# Side-chain swaps in a minibinder against a RelE/ParE family toxin

Target, a bacterial type II toxin-antitoxin system RelE/ParE family toxin: MKRVRFYPDAELELTDALQWYAHKKEGLDAEFMHCIDEALSRIVQNPFLFPLSLKKTRKTLVRKFPYIIYYAVGAEEIMIVAVFHTKRDPKHWQRRE

Starting binder, 82 residues: QIRYEPNYLHVQLRYAVLFLGRQKGKGNPEYAKMFDRAAELLDEFERLTSSRIRDERRLRRVEDRAEDFLRAFRRLLRRELR

Structure prediction before any mutation:
């Protein structure tokens, strides 16, 4: 069973998004977290299903929300590189090492 | 070199504390009880994972308890989505 690990910046992005949606409308943060869980489950079930992106990461859309999860597949774990809002400049995460 | 790599349990425990903390403020005793559990698990998890010397046996036990708690928390979230 592969573990799912978040890079520190990806953890911050997820936390920031949850706080943003909590302020926007009651319940929206819970729906966002549910959709994040769905996306992570799809990644774990089929880590190589989604196409490669820059720097040997893969990406998948988060349902209902304008977010993409970028991840890399390691030997024993899946690394979440970014939880990225689709309207932001992707250079914010592409320099992460 | 030490790299911090977030893990899935940690992210979900942190969110559970934040979510339940807001619900606890609304006076629901079920959420207050779950909040106490989430906060305790998160605190222990963070202490064990930030230590230079890992207690793998304790960490595994906290991870198991976190998985059980998060299963219950996910059921709560599904109720809130209805």
């Amino acid at each position: 069973m592969k573990r799912v690990r978040f890079y520190p910046d990806a953890e911050l992005e997820l936390t920031d998004a949850l706080q943003w949606y909590a302020h926007k409308k009651e319940g929206l943060d819970a729906e966002f977290m549910h959709c994040i869980d769905e996306a992570l489950s799809r990644i774990v079930q089929n880590p190589f299903l989604f196409p490669l992106s820059l720097k040997k990461t893969r990406k998948t859309l988060v349902r209902k929300f304008p977010y993409i999860i970028y991840y890399a597949v390691g030997a024993e774990e899946i690394m979440i590189v970014a939880v990225f809002h689709t309207k932001r400049d992707p250079k914010h995460w592409q320099r992460r090492e | 070199q030490i790299r911090y790599e977030p893990n899935y349990l940690h992210v979900q425990l942190r969110y559970a504390v934040l979510f339940l903390g807001r619900q606890k403020g609304k006076g629901n005793p079920e959420y207050a009880k779950m909040f106490d559990r989430a906060a305790e698990l998160l605190d222990e998890f963070e202490r064990l994972t930030s230590s230079r010397i890992r207690d793998e046996r304790r960490l595994r036990r906290v991870e198991d308890r976190a998985e059980d708690f998060l299963r219950a928390f996910r059921r709560l979230l599904r109720r809130e989505l209805r």

The site spans the target's N-terminal strand, around Arg3 to Phe6, and the helices that follow. It offers hydrophobic side chains such as Phe6, Leu14, Met33 and Leu40 alongside the acidic Glu11, Asp29 and Asp37. The starting binder meets it mainly through helix 1 and the loop before it, with a few contacts from helix 3.

Nothing here is measured experimentally: all structures and binding effects are computational predictions. Each trial is compared with the working design, the best binder up to that point.

## Trial 1: Tyr8Leu, Gln12Ile, Glu63Gln

If Tyr8Leu, Gln12Ile and Glu63Gln are made, predicted binding is poorer. In helix 1, the binder's Tyr8 lies against target Val4, Phe6 and Leu40 and hydrogen-bonds to Asp37, while its Gln12 touches target Met33. Glu63, in binder helix 3, forms a salt bridge with target Arg3.

The swaps remove a ring, a hydroxyl and a charge that all have partners. Any of these losses could matter, but the variant has no reliable pose to inspect. The starting binder remains the working design.

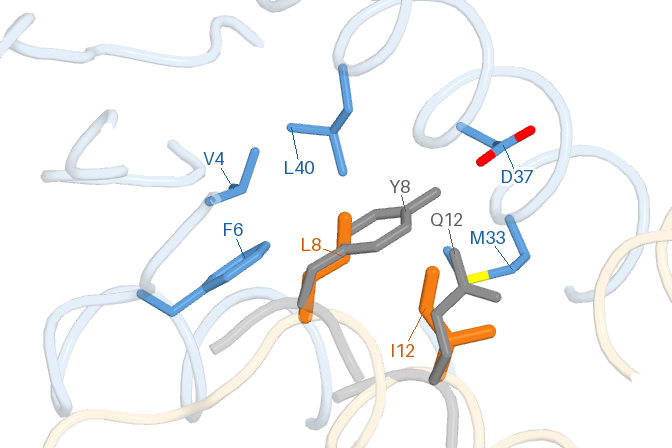
Tyr8Leu and Gln12Ile near target Phe6, Met33, Asp37 and Leu40, with old side chains gray, new ones orange and target residues blue. These views use one predicted model apiece and draw its polar contacts as dashes; a bond that most other predictions lack is treated as absent in the text.

## Trial 2: Glu5Asp, Arg22Glu, Glu63Val

The Glu5Asp, Arg22Glu, Glu63Val variant is predicted to engage the target less strongly than the working design. The binder's loop residue Glu5 rests on target Arg5, close to the like-charged target Glu77. Binder Arg22, in helix 1, pairs with target Asp29, and binder Glu63 with target Arg3.

Reversing the charge at 22 and removing it at 63 would forfeit both salt bridges. That explanation is plausible but unconfirmed, since the variant's placement is uncertain. The swaps are dropped.

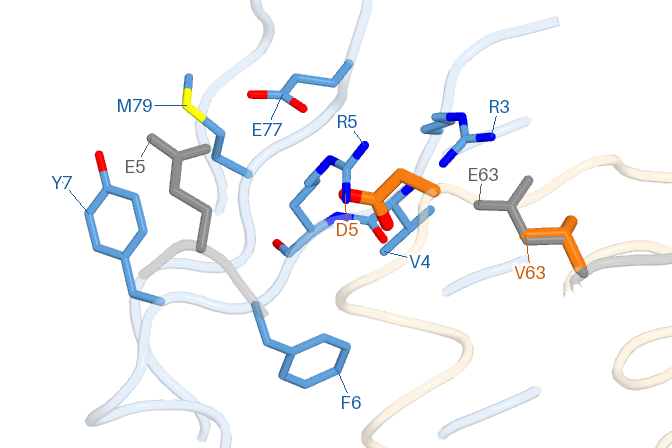
Glu5Asp and Glu63Val near target Arg3, Arg5 and Glu77, with the variant laid onto the earlier design's pose.

## Trial 3: Asn7Arg

If you make Asn7Arg in this binder, predicted binding stays about level. The binder's Asn7, early in helix 1, lies against target Arg5. Arginine brings length and positive charge, but no dependable pose shows where it goes, so contacts cannot explain the result. The working design keeps Asn7.

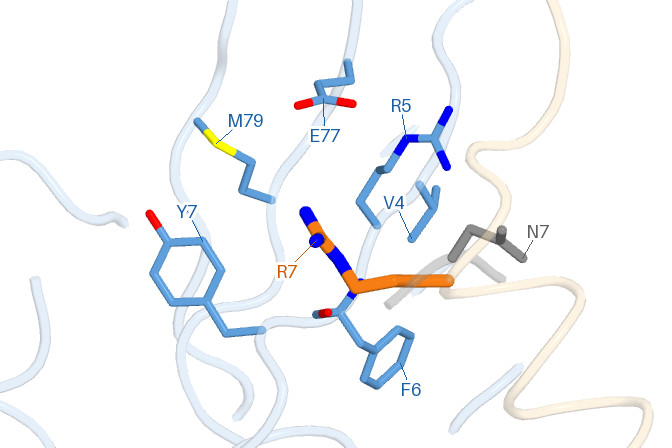
Asn7Arg near target Arg5, Phe6 and Glu77, with the variant laid onto the earlier design's pose.

## Trial 4: Pro6Gly

Pro6Gly leaves predicted binding essentially unchanged. At the start of binder helix 1, Pro6 makes a backbone hydrogen bond with target Phe6 and nestles against Phe6, Tyr7, Pro8 and Glu11. Glycine holds no lasting contact, while binder Arg3 picks up target Met1. The proline's contacts therefore seem dispensable, though the swap is not kept.

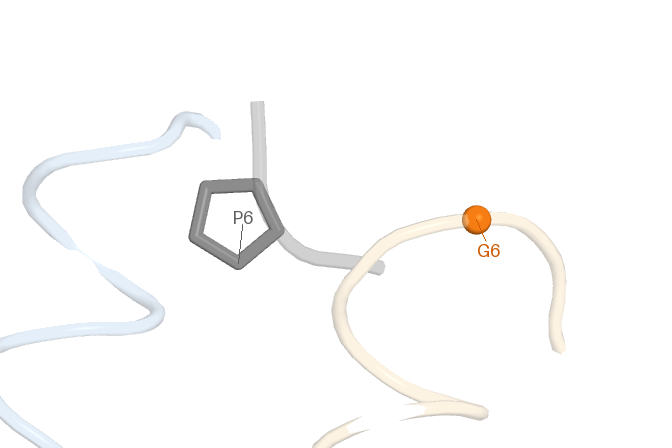
Pro6Gly, with the old binder laid onto the new pose and no target residue close enough to draw.

## Trial 5: Tyr15Phe

The Tyr15Phe variant is expected to gain affinity. In binder helix 1, Tyr15 touches target Leu18 and Met33 and hydrogen-bonds to Asp29 and the backbone of Ala30. Phenylalanine gives up those bonds and the Leu18 contact, and sits against Asp29, Ala30 and Met33.

A hydroxyl must shed water to enter an interface, and its new bonds may not repay that cost. A plain ring appears to suit this patch better. Phe15 enters the working design.

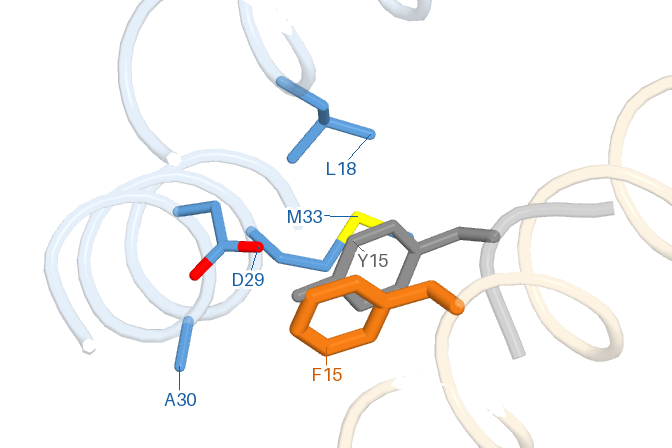
Tyr15Phe among target Leu18, Asp29, Ala30 and Met33.

## Trial 6: Leu77Val

If Leu77Val is made, predicted binding is comparable. The binder's Leu77, in helix 3, only grazes target Ala30 and His34, and the shorter valine rests on Ala30. Trading one small hydrophobic contact for another seems to matter little. Leu77 stays.

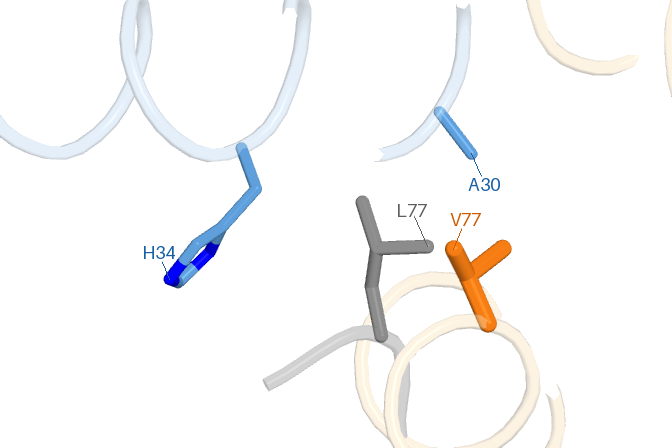
Leu77Val beside target Ala30 and His34.

## Trial 7: Glu5Gln, Tyr8Val, Arg78His

The Glu5Gln, Tyr8Val, Arg78His variant is modelled to engage the target less strongly than the working design. Binder Glu5 now has a salt bridge with target Arg3 and a backbone bond with Val4, and still sits by Arg5 and Glu77. Binder Tyr8 covers target Phe6, Leu14, Met33 and Leu40, while binder Arg78, in helix 3, leans on target His34.

Valine is probably too small to cover that hydrophobic patch, and glutamine cannot form a salt bridge. With no trustworthy pose and three changes, the cause remains open. None is kept.

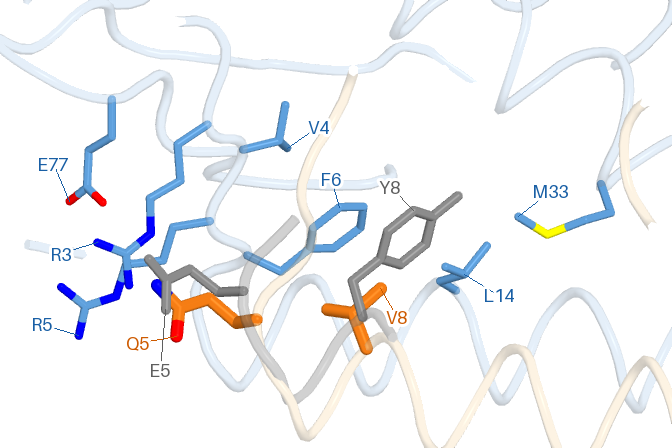
Glu5Gln and Tyr8Val near target Arg3, Phe6, Leu14 and Met33.

## Trial 8: Asn7Arg

If you make Asn7Arg in the Phe15 binder, predicted binding goes up. Here binder Asn7 hydrogen-bonds to target Glu11 and the backbone of target Phe6. Arginine lies along Phe6, Pro8 and Glu11 and forms a salt bridge with Glu11. Binder Glu5 is also no longer close to target Glu77.

The same swap made little difference in trial 3, when Asn7 lay against target Arg5. Its value seems to depend on the pose, which now offers it an acidic partner. Arg7 is carried forward.

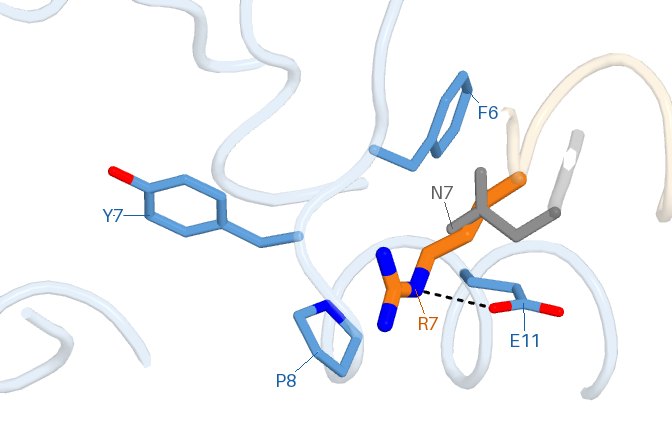
Asn7Arg beside target Phe6, Tyr7, Pro8 and Glu11.

## Trial 9: Arg7Met

Arg7Met weakens predicted binding. Methionine at binder position 7 loses the Glu11 salt bridge and the packing on target Phe6 and Pro8, touching target Arg3 instead. A long, flexible side chain is apparently not enough without arginine's charged, hydrogen-bonding tip. Arg7 stays.

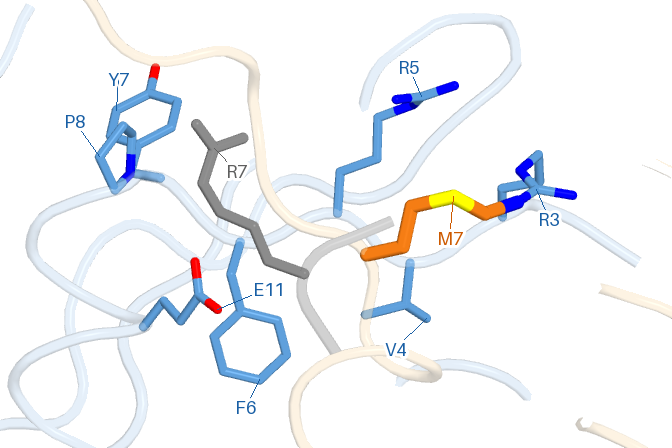
Arg7Met near target Arg3, Phe6, Pro8 and Glu11.

## Trial 10: Phe19Leu

The Phe19Leu variant is expected to lose affinity. Both side chains reach target Ala30 from binder helix 1, but with leucine, binder Leu81 loses its own contact with Ala30. The larger ring may help helices 1 and 3 close around this small target residue together. Phe19 is retained.

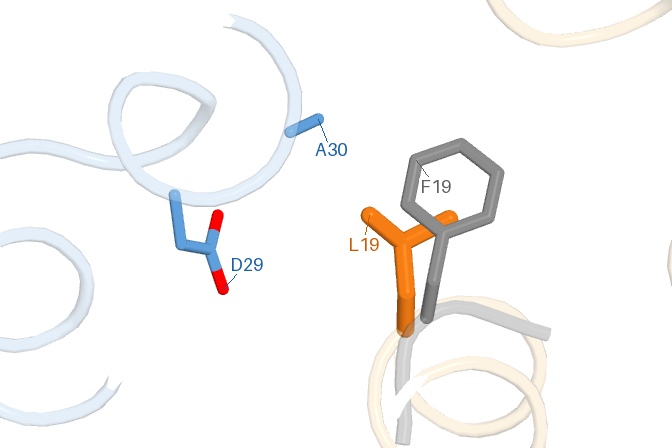
Phe19Leu beside target Asp29 and Ala30.

## Trial 11: Arg7Val, Arg74Asn, Leu81Arg

If Arg7Val, Arg74Asn and Leu81Arg are made, predicted binding is much poorer. Binder Arg7 pairs with target Glu11. In helix 3, binder Arg74 pairs with target Asp37, and binder Leu81 covers target Ala30, Glu31 and His34.

Two salt bridges become impossible, and a charge replaces a hydrophobic contact. These costs may add up, but the variant finds no credible pose and they cannot be separated. The working design is unchanged.

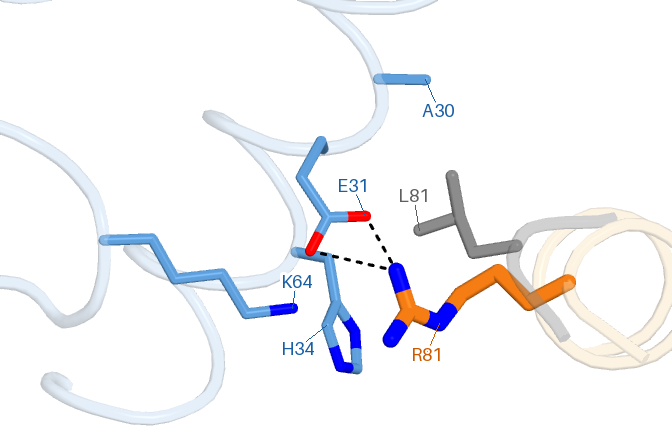
Leu81Arg near target Ala30, Glu31, His34 and Lys64.

## Trial 12: Arg7Gln, Tyr8Phe, Leu18Asn

The Arg7Gln, Tyr8Phe, Leu18Asn variant is predicted to engage the target less strongly than the working design. In binder helix 1, Gln7 reaches target Glu11 with only a neutral hydrogen bond and no longer covers Phe6 or Pro8. Phe8 keeps the tyrosine's contacts with target Phe6 and Leu40 and adds Leu14. Asn18 loses the leucine's faint touch on target Asp29.

Binder Ile2 gains target Leu40 and Ser41, and binder Tyr4 bonds to Asp37, yet these do not compensate. Losing Arg7 is a likely cause, in line with trial 9, but is not isolated here. The swaps are dropped.

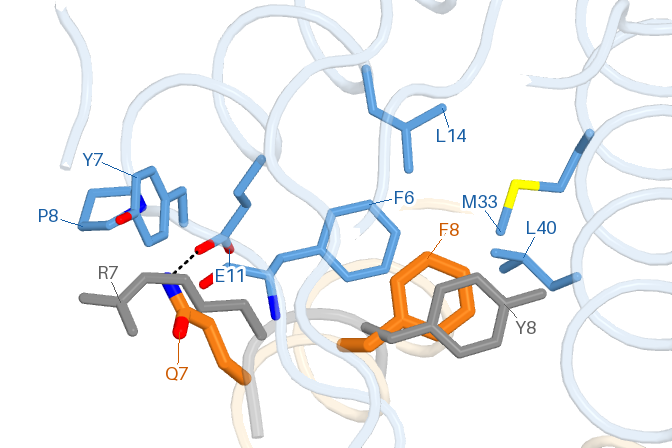
Tyr8Phe and Arg7Gln among target Phe6, Glu11, Leu14 and Leu40.

## Trial 13: Glu5Asp, His10Arg, Ala32Arg

If you make Glu5Asp, His10Arg and Ala32Arg, predicted binding goes up sharply. Binder Glu5 only brushes target Arg5, whereas Asp5 rests on it, makes a backbone-to-backbone bond with Val4 and hydrogen-bonds to the backbone of Phe6. In binder helix 1, His10 has no regular partner, but Arg10 adds a second salt bridge to target Glu11. Position 32, in binder helix 2, makes no persistent contact either way, and the bridge from binder Lys26 to target Glu26 disappears.

A better-seated loop and the extra charge pair could both contribute. Glu5Asp also appeared in the weaker variant of trial 2, with different companions, so it cannot be credited alone. All three swaps are kept.

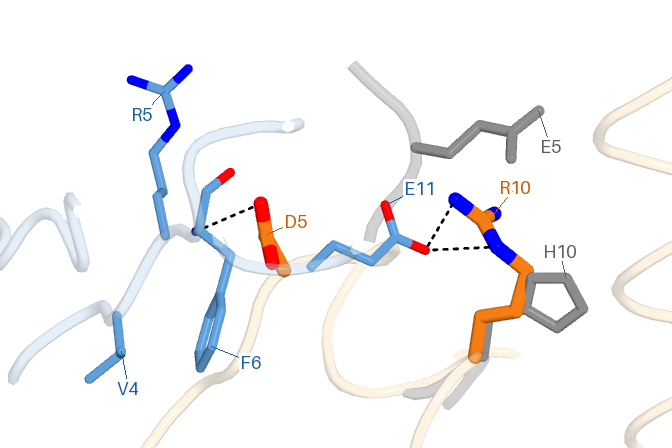
Glu5Asp and His10Arg near target Val4, Arg5, Phe6 and Glu11, with the old binder laid onto the new pose.

## Trial 14: Gln1Met, Pro6Ser, Asn28Arg

Gln1Met, Pro6Ser and Asn28Arg together strengthen predicted binding. At the binder's N-terminus, Gln1 skims target Met1 and Lys2, and the new methionine skims only Lys2. Binder position 6 and loop position 28 hold no consistent target contact before or after.

The bridge from binder Lys26 to target Glu26 returns, although binder Arg3 comes close to the like-charged target Arg3. The swapped residues' own contacts do not explain the gain, which may be indirect. All three join the working design.

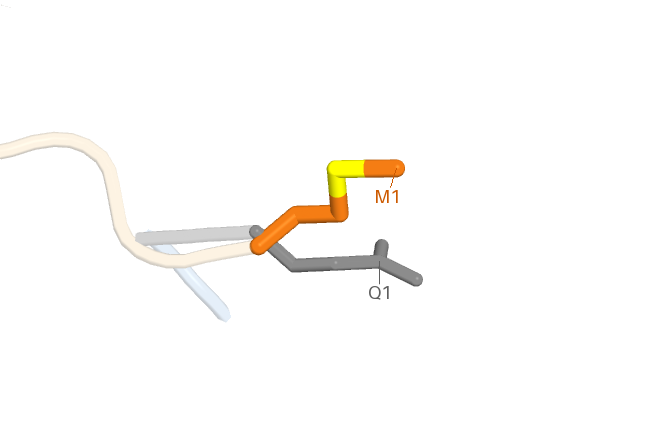
Gln1Met, with no target residue close enough to draw.

## Trial 15: Asp5Gly, Arg10Gln, Phe15Trp

The Asp5Gly, Arg10Gln, Phe15Trp variant is expected to lose affinity. Binder Gly5 gives up the aspartate's hydrogen bonds and just grazes target Val4, while binder Gln10 loses the Glu11 salt bridge. Binder Arg7 also lets go of target Phe6.

Binder Trp15 keeps the phenylalanine's contacts, adds target Leu18 and hydrogen-bonds to Asp29. Binder Phe19, Gln23 and Leu77 gain target Asp29, Glu26 and Ala30, respectively. The losses around the strand and Glu11 may outweigh these additions, though tryptophan's own effect is unknown. None of the swaps is kept.

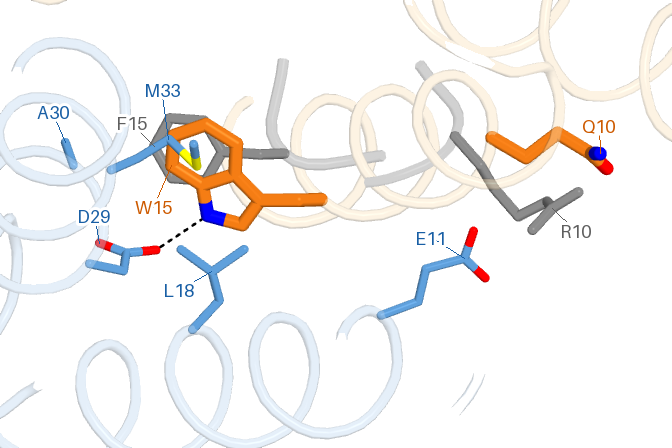
Phe15Trp and Arg10Gln near target Glu11, Leu18, Asp29, Ala30 and Met33.

## Trial 16: Val11Ala, Asp36Arg, Asp68Glu

If Val11Ala, Asp36Arg and Asp68Glu are made, predicted binding is far poorer. In binder helix 1, Val11 sits against target Leu14, whereas alanine scarcely reaches Leu14 and Thr15. Binder Tyr8 also loses target Ile36, and binder Arg10 loses its bridge to Glu11.

Binder positions 36 and 68, in helices 2 and 3, have no stable target contact in either form. A gap left by alanine may loosen helix 1, but indirect effects of the other swaps cannot be excluded. The working design stands.

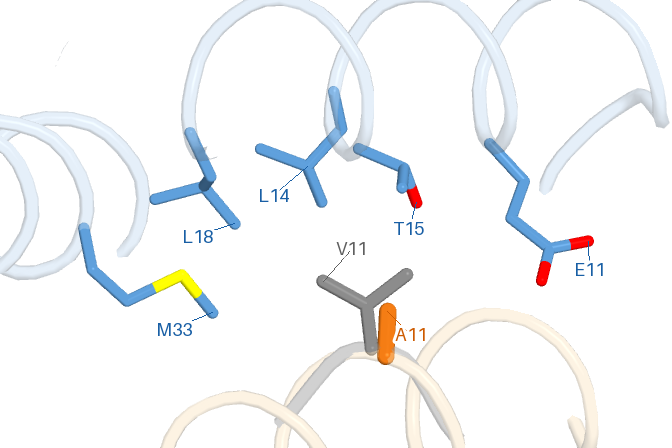
Val11Ala among target Glu11, Leu14, Thr15, Leu18 and Met33.

## The resulting design

The best design comes from trial 14 and carries Gln1Met, Glu5Asp, Pro6Ser, Asn7Arg, His10Arg, Tyr15Phe, Asn28Arg and Ala32Arg. It is predicted to bind far better than the starting binder, with a confidently modelled interface.

Final sequence: MIRYDSRYLRVQLRFAVLFLGRQKGKGRPEYRKMFDRAAELLDEFERLTSSRIRDERRLRRVEDRAEDFLRAFRRLLRRELR

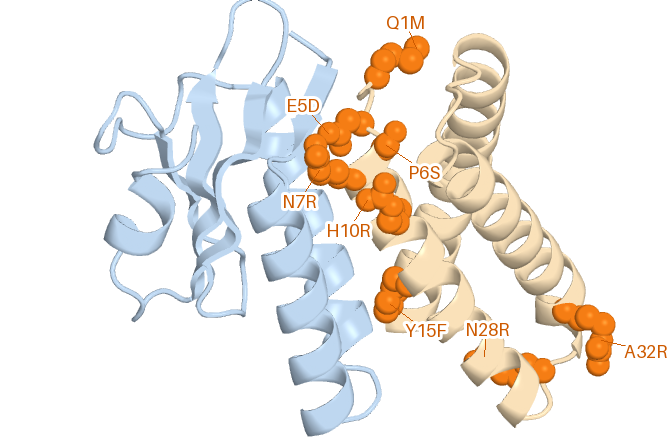
The whole final complex, with the target pale blue, the binder pale orange and side chains that differ from the start as orange spheres.

## What this target wants from a binder

The predictions favor hydrophobic side chains along binder helix 1. Single swaps support phenylalanine over tyrosine at 15, against target Asp29, Ala30 and Met33, and over leucine at 19, against Ala30. Binder Tyr8 covers target Phe6, Leu14, Met33, Ile36 and Leu40, with Val11 beside it on Leu14. Smaller aliphatic residues at 8 or 11 fare worse, though only ever in combination with other swaps.

The predictions also favor positive charges facing the target's acids. The best supported is binder Arg7 at target Glu11, once the pose brings them together. Binder Arg10 shares that partner, and binder Arg22, Lys26 and Arg74 pair with target Asp29, Glu26 and Asp37, respectively.

At the edges, the best model runs binder residues 2 to 5 along the target's strand, with Ile2 and Tyr4 on target Val4, and Arg3 and Asp5 making backbone hydrogen bonds. In binder helix 3, Arg78 and Leu81 cover target His34, and Leu81 also reaches Ala30 and Glu31. Binder positions 6 and 77 tolerate the swaps tried.

The predictions argue against shrinking the central hydrophobic side chains or removing paired arginines. They also caution against judging a swap by added contacts alone, since trials 12 and 15 gain new ones and still lose predicted affinity.